# Substitutions in a minibinder against a Fis family transcriptional regulator

The target is a Fis family transcriptional regulator from Lachnospiraceae.

Target sequence: MKGKHHIIVETKKIKYEFDVKRNITVIRGDSATGKTTLIELLSQYARFSERTGIRVDSDVPCLVYADGLVSWQESLSATKDSIVFIDEDFDFIKTKEFASVIKGSSNYYVLITRDYLKNLPYSINEVYGIRNSGRFNYPQQIYNEFYPLYAKRYY

Starting binder: DPASRVLFYVAIGLNKAEARKELRREFPDDFKNDKEFDKTFDKLFDKAKRSGLRPVSYDKEEAAAVRRRARQ

Predicted complex (target, then binder):
Amino acid sequence: MKGKHHIIVETKKIKYEFDVKRNITVIRGDSATGKTTLIELLSQYARFSERTGIRVDSDVPCLVYADGLVSWQESLSATKDSIVFIDEDFDFIKTKEFASVIKGSSNYYVLITRDYLKNLPYSINEVYGIRNSGRFNYPQQIYNEFYPLYAKRYY
Amino acid sequence: DPASRVLFYVAIGLNKAEARKELRREFPDDFKNDKEFDKTFDKLFDKAKRSGLRPVSYDKEEAAAVRRRARQ
């Protein structure tokens, strides 16, 4: 998969709006808002979908990893050209085996974790925090945005 | 992509017969014959049912339409 894909995840009370433009995106964070809430919303959607009031808008398929009856390797191998969200609860994202699998994958991966992921060849420019933008949509929907955590380290 | 659509069908609660019918309707020209279709479908459906991946980007109106169509 190539290109930039614009993603919206929202409820009546909160909206996340961001781009995914590289095969590895890391959401890391000490942001006071949003890091757990984004993965929690996606997980709720995966479990309860239409009952949640959650909207996910994307031009490509989005999936969240939750444990299945087969290995993570088998699960990931069955999907292509998709955006895959994986939370830090799944320790396999830290492994060299995962690094090898995603190197040959057509998927983009969004990894929500505080771990350095030293085995993964991600760009430091694709590490983000989440912050409240200070904007609101009526009726008082909070808008959260990604910000580059380490970008502009040049002087 | 048939694999992504079968995962979608499973996520919205279609059973095997319903998902098979819907995949054939959506991809009528992608398979050489019924034998190849059935072989591929059985494989895709089993993988979808056992997968750790869960779709989170699908249209609620499409899902409702697919469910209604597949159960007729």
């Amino acid at each position: 998969m190539k290109g930039k894909h614009h993603i919206i995840v929202e409820t009546k009370k909160i909206k996340y709006e961001f781009d995914v433009k590289r095969n590895i995106t890391v959401i890391r964070g000490d942001s006071a808002t949003g890091k757990t809430t984004l993965i929690e919303l996606l997980s709720q959607y995966a479990r309860f979908s239409e009952r949640t009031g959650i909207r996910v808008d994307s031009d490509v398929p989005c999936l969240v990893y939750a444990d299945g009856l087969v290995s993570w390797q088998e699960s990931l191998s069955a999907t292509k050209d998709s955006i895959v969200f994986i939370d830090e609860d799944f320790d396999f994202i830290k492994t060299k085996e995962f690094a090898s699998v995603i190197k040959g994958s057509s998927n983009y991966y969004v990894l929500i974790t505080r771990d350095y992921l030293k085995n993964l060849p991600y760009s430091i420019n694709e590490v983000y925090g989440i912050r409240n933008s200070g904007r609101f949509n009526y009726p008082q929907q909070i808008y959260n945005e990604f910000y580059p955590l380490y970008a502009k380290r040049y002087y | 992509d048939p694999a992504s659509r079968v995962l979608f069908y499973v996520a919205i609660g279609l059973n095997k017969a319903e998902a098979r019918k819907e995949l054939r309707r959506e991809f009528p020209d992608d398979f050489k014959n019924d034998k190849e279709f059935d072989k591929t479908f059985d494989k895709l459906f089993d993988k979808a049912k056992r997968s750790g991946l869960r779709p989170v980007s699908y249209d609620k109106e499409e899902a409702a339409a697919v469910r209604r169509r597949a159960r007729q």

Every structure and effect described here comes from computational prediction rather than measurement.

## Round 1: Ala3→Leu

Problem: Ala3, in the binder's first helix, only grazes target Ala78. Would you expect Ala3→Leu to help the binder engage the target?

Solution: No, predicted engagement seems unaffected, so alanine stays. Leucine rests against Ala78, but binder Asp1 loses contact with target Lys80, perhaps offsetting the gain.

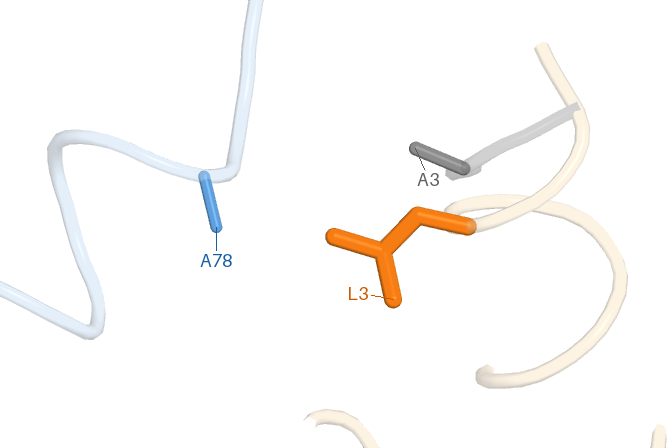
Ala3→Leu beside target Ala78, with the old side chain gray, the new one orange and the target blue. Throughout, dashed lines are the polar contacts of just the one model drawn; the text counts only contacts that most of the models share.

## Round 2: Leu53→Met

Problem: Leu53, on the binder's strand, nestles among target Leu63, Tyr65, Ser75, Leu76 and Thr79. Does Leu53→Met weaken or strengthen the binder's grip?

Solution: Neither, the modelled grip is essentially unchanged, and leucine stays. Methionine trades target Thr79 for Val84, suggesting that this largely hydrophobic pocket accepts another nonpolar chain of similar size.

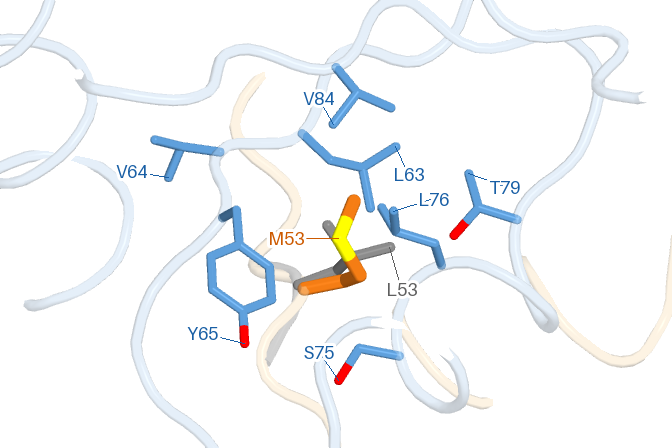
Leu53→Met among target Leu63, Tyr65, Leu76, Thr79 and Val84.

## Round 3: Arg54→Glu

Problem: On the binder's strand, Arg54 touches target Ala46, pairs backbones with Val64 and hydrogen-bonds to the backbone of Asp67. Does Arg54→Glu improve binding over the current lead?

Solution: No, predicted binding declines sharply, and arginine stays. The variant cannot be placed reliably on the target. Glutamate's side chain cannot donate arginine's hydrogen bond, and its negative charge may be repelled by Asp67.

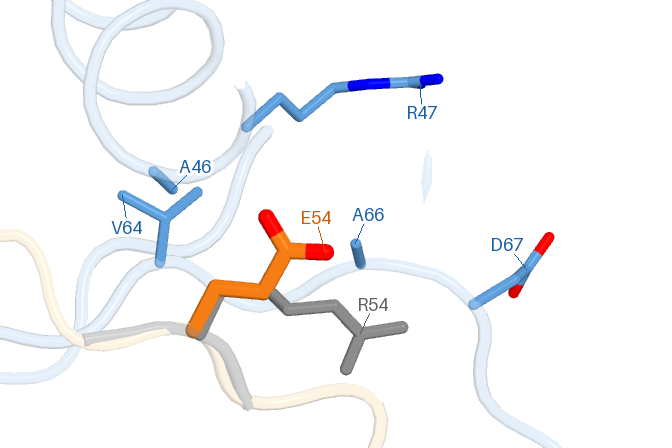
Arg54→Glu near target Ala46, Val64 and Asp67.

## Round 4: Leu53→Phe

Problem: Binder Leu53 occupies the pocket around target Leu63, Tyr65 and Leu76. Would you expect Leu53→Phe to help engagement?

Solution: No, it is predicted to hinder engagement and is dropped. No dependable bound arrangement emerges. Since methionine is tolerated, the rigid aromatic ring is probably too bulky.

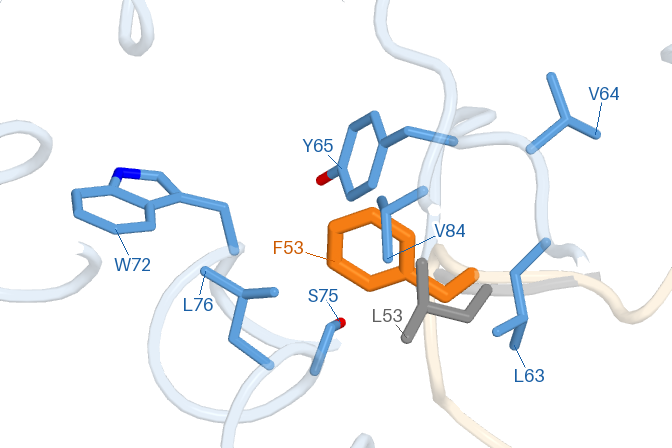
Leu53→Phe among target Leu63, Tyr65, Trp72 and Leu76.

## Round 5: Val56→Ala

Problem: On the binder's strand, Val56 sits against target Leu42, Tyr45, Ala46, Cys62, Leu63 and Val64, and pairs backbones with Cys62. Does Val56→Ala weaken or strengthen the grip?

Solution: It weakens the predicted grip, so valine stays. The variant's placement is uncertain, but a lone methyl group likely leaves this hydrophobic pocket underfilled.

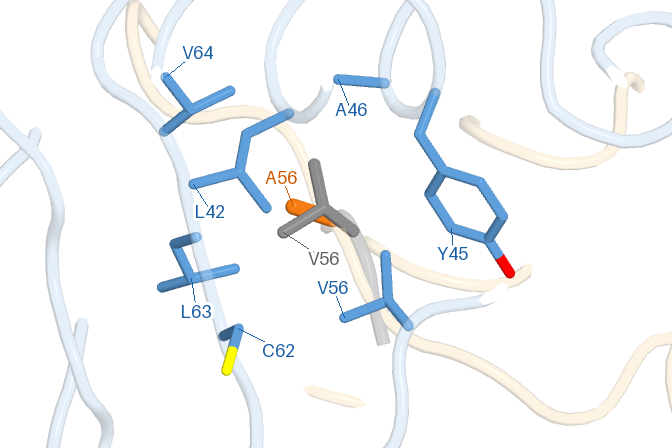
Binder Val56→Ala among target Leu42, Tyr45, Cys62 and Val64.

## Round 6: Leu53→Ile

Problem: Binder Leu53 contacts target Leu63, Tyr65, Ser75, Leu76 and Thr79. Compared with the current lead, does the Leu53→Ile version bind better?

Solution: No, computed binding is on a par, and leucine remains. Isoleucine meets the same residues, consistent with a pocket suited to medium-sized nonpolar chains. Elsewhere, binder Ser57 gains backbone pairing with target Cys62, while binder Asp1 leaves target Lys80.

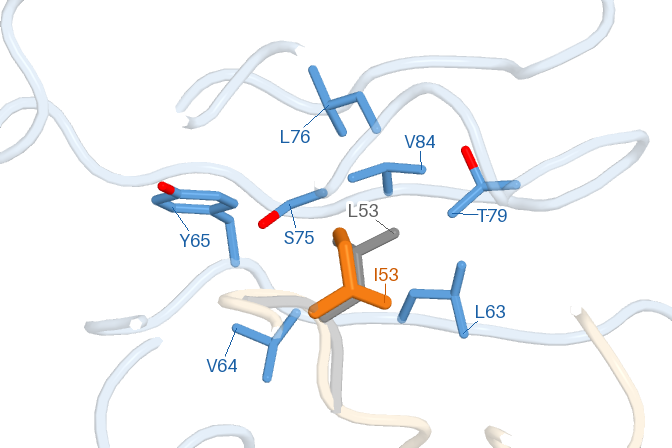
Leu53→Ile among target Leu63, Tyr65, Ser75, Leu76 and Thr79.

## Round 7: Ser57→His

Problem: Ser57 ends the binder's strand, touching target Val56 and Cys62 and hydrogen-bonding to the latter's backbone. Would you expect Ser57→His to help engagement?

Solution: Yes, it is predicted to help, and this becomes the current lead. Histidine lies against target Val56, Asp57, Ser58 and Cys62, hydrogen-bonds to the backbones of Val56 and Ser58, and pairs backbones with Cys62. Its polar ring probably reaches groups that serine cannot. Binder Ser4 also gains a backbone hydrogen bond with target Ala78.

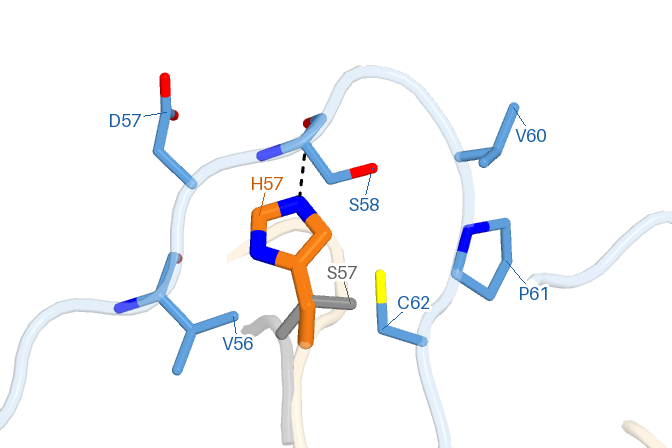
Ser57→His beside target Val56, Asp57, Ser58 and Cys62.

## Round 8: Tyr58→Met

Problem: In the current lead, loop residue Tyr58 only brushes target Tyr45, Ser49 and Glu50. Does Tyr58→Met weaken or strengthen the grip?

Solution: It weakens the modelled grip, so tyrosine stays. Methionine finds no lasting partner on the target, though losing such faint contacts hardly explains the decline.

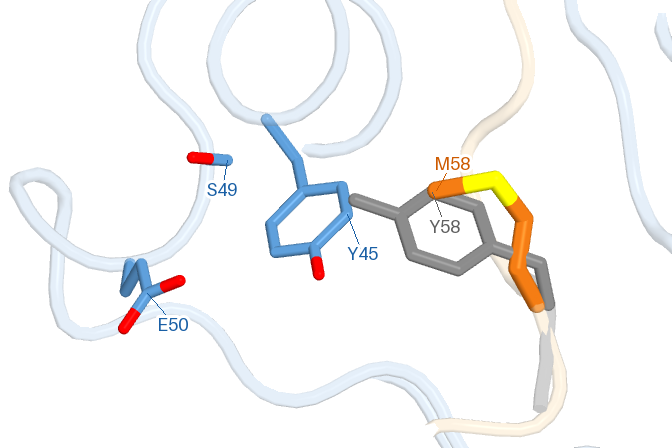
Tyr58→Met near target Tyr45, Ser49 and Glu50.

## Round 9: Lys47→Leu

Problem: Lys47, in the binder's third helix, makes only glancing contact with target Glu74. Does Lys47→Leu improve binding over the current lead?

Solution: Yes, predicted binding improves, and leucine is carried forward. It settles against Glu74, plausibly along the carbon portion of that side chain. Lysine, despite its complementary charge, has no modelled salt bridge to lose.

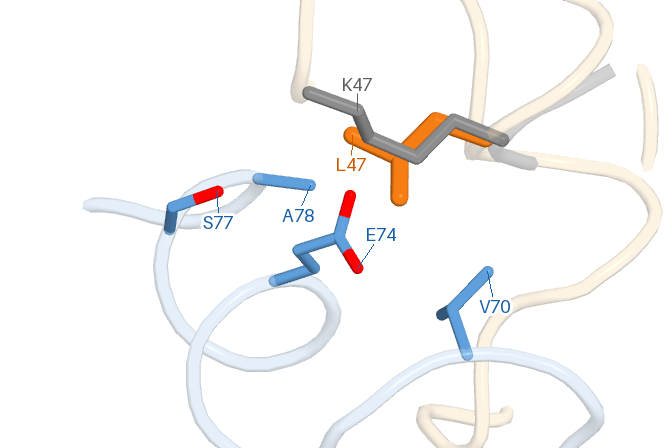
Lys47→Leu near target Val70, Glu74 and Ala78.

## Round 10: His57→Ser

Problem: Binder His57 hydrogen-bonds to the backbones of target Val56, Ser58 and Cys62. With Leu47 in place, would you expect His57→Ser to help engagement?

Solution: No, it is expected to hinder engagement, and histidine stays. Serine touches target Val56 and Cys62 and bonds to the Cys62 backbone, but the ring's hydrogen bonds vanish, as does the bond from binder Ser4 to target Ala78. These losses apparently outweigh gains elsewhere, including a salt bridge between binder Arg67 and target Glu50.

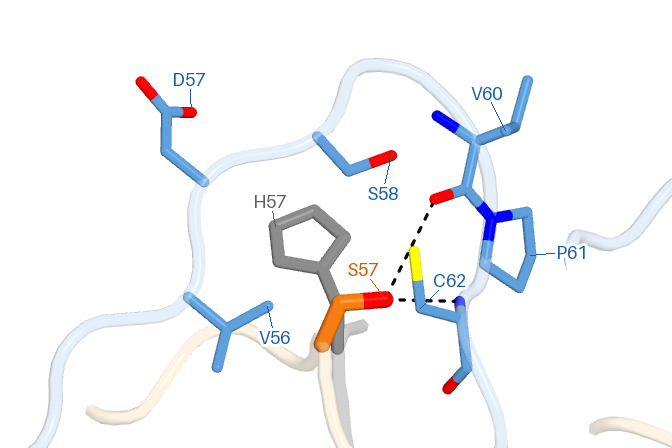
His57→Ser beside target Val56, Ser58 and Cys62.

## Round 11: Ala3→Gln

Problem: Binder Ala3 now rests against target Ala78. Does Ala3→Gln weaken or strengthen the grip?

Solution: It weakens the computed grip, so alanine remains. Glutamine touches the same residue, and the contacts leave the difference unexplained.

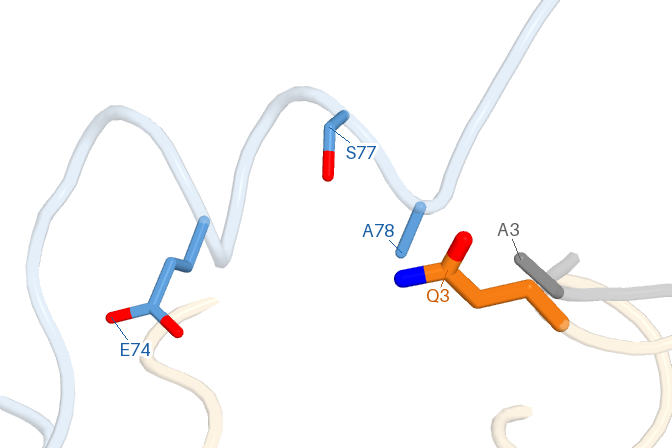
Ala3→Gln near target Glu74, Ser77 and Ala78.

## Round 12: Val56→Leu

Problem: Binder Val56 fills the pocket around target Leu42, Tyr45, Ala46 and Val64. Compared with the current lead, does the Val56→Leu version bind better?

Solution: No, predicted binding falls steeply, and valine stays. Leucine reaches target Val56 and Phe85 but leaves Ala46. Binder His57 and Ser4 lose their backbone bonds with target Cys62 and Ala78, respectively. Taken with the alanine result, this suggests a closely sized pocket, where extra bulk displaces the binder.

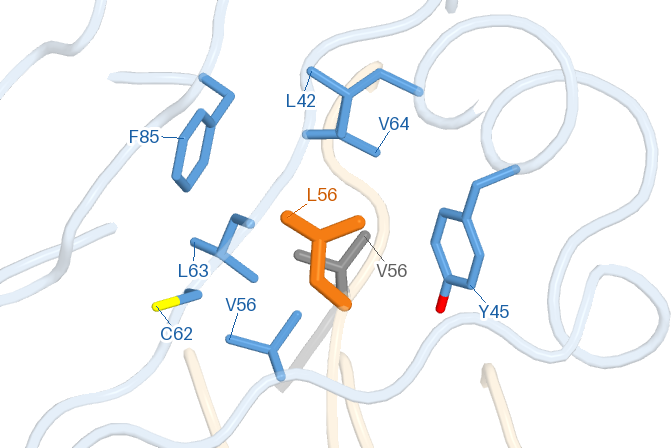
Binder Val56→Leu among target Leu42, Tyr45, Val56 and Phe85.

## Round 13: Tyr58→His

Problem: Binder Tyr58 now just skims target Ser49 and Glu50. Would you expect Tyr58→His to help engagement?

Solution: No, it is predicted to hinder engagement, so tyrosine remains. Histidine hydrogen-bonds to target Tyr45, but binder His57 loses its packing against target Val56. With methionine also faring worse, tyrosine may support the local shape, though the contacts do not establish this.

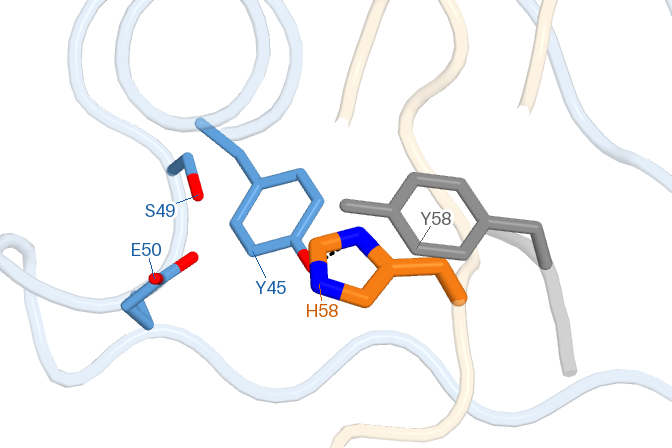
Tyr58→His near target Tyr45, Ser49 and Glu50.

## Round 14: His57→Lys

Problem: Binder His57 lies against target Val56, Asp57, Ser58 and Cys62. Does His57→Lys weaken or strengthen the grip?

Solution: It weakens the modelled grip and is set aside. Lysine keeps the Cys62 backbone pairing and most of the packing, but loses contact with Asp57 despite its opposite charge. The missing hydrogen bonds to target Val56 and Ser58 are a likely cause.

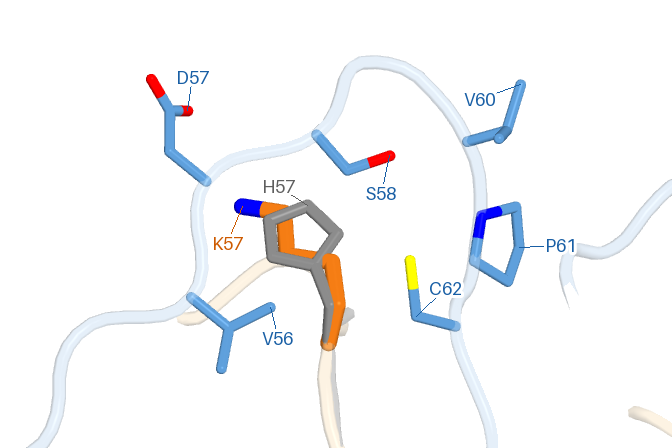
His57→Lys beside target Val56, Asp57, Ser58 and Cys62.

## Round 15: His57→Ile

Problem: Binder His57 bonds to target Val56 and Ser58 through its ring, and to Cys62 through its backbone. Does His57→Ile improve binding over the current lead?

Solution: No, computed binding declines, and histidine stays. Isoleucine gives up those partners for packing and a backbone hydrogen bond to target Tyr45, while binder Ser4 loses its bond with target Ala78. As with serine and lysine, losing the ring's hydrogen bonds seems costly.

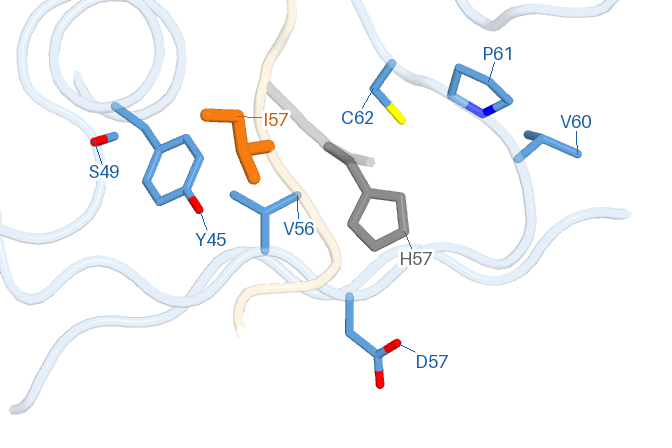
His57→Ile near target Tyr45, Val56, Asp57 and Cys62.

## Round 16: Pro55→Phe

Problem: Pro55, midway along the binder's strand, touches target Leu63. Would you expect Pro55→Phe to help engagement?

Solution: Yes, it is predicted to help, and this becomes the current lead. Phenylalanine covers target Pro61 as well as Leu63, and binder Leu47 gains contact with target Ala78. The ring probably buries more nonpolar surface, and phenylalanine may also suit a strand better than proline.

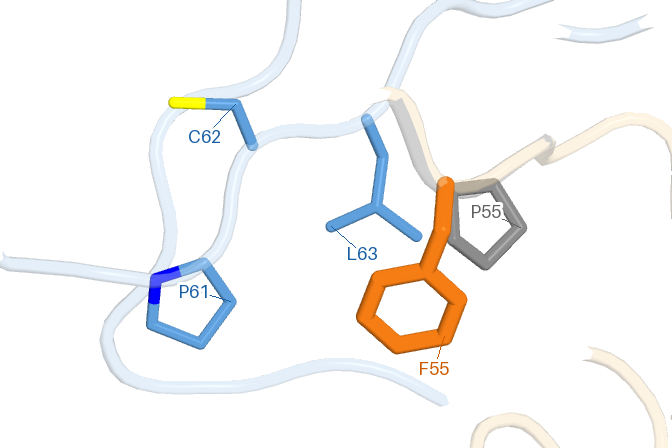
Pro55→Phe beside target Pro61, Cys62 and Leu63.

## The design with Lys47→Leu, Pro55→Phe and Ser57→His

The best design overall carries these three substitutions. Its predicted binding is far better than the starting binder's, and its interface is modelled with confidence.

Final binder: DPASRVLFYVAIGLNKAEARKELRREFPDDFKNDKEFDKTFDKLFDLAKRSGLRFVHYDKEEAAAVRRRARQ

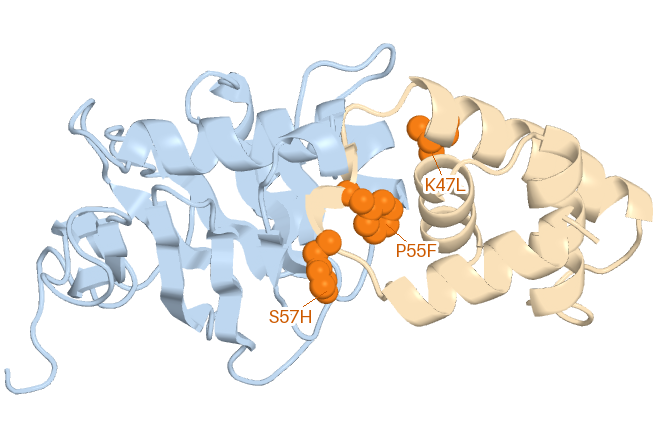
The final complex, with the target pale blue, the binder pale orange and the side chains changed by Lys47→Leu, Pro55→Phe and Ser57→His as orange spheres.

## What this target wants from a binder

The predictions favor a binder strand whose backbone pairs with target Cys62 and Val64. Along it, they favor leucine, isoleucine or methionine at position 53, arginine at 54, phenylalanine at 55, a snugly fitting valine at 56, and histidine at 57 to hydrogen-bond with the target's backbone.

Outside the strand, they favor leucine at binder position 47, against target Val70, Glu74 and Ala78. They also favor keeping binder Ala3 and Tyr58, for less clear reasons. Binder Ser4, Arg50 and Gly52 add backbone hydrogen bonds, but their side-chain preferences are untested.

The predictions argue most strongly against glutamate at binder position 54 and leucine at 56. They also disfavor glutamine at 3, phenylalanine at 53, alanine at 56, and every replacement tried for His57 or Tyr58.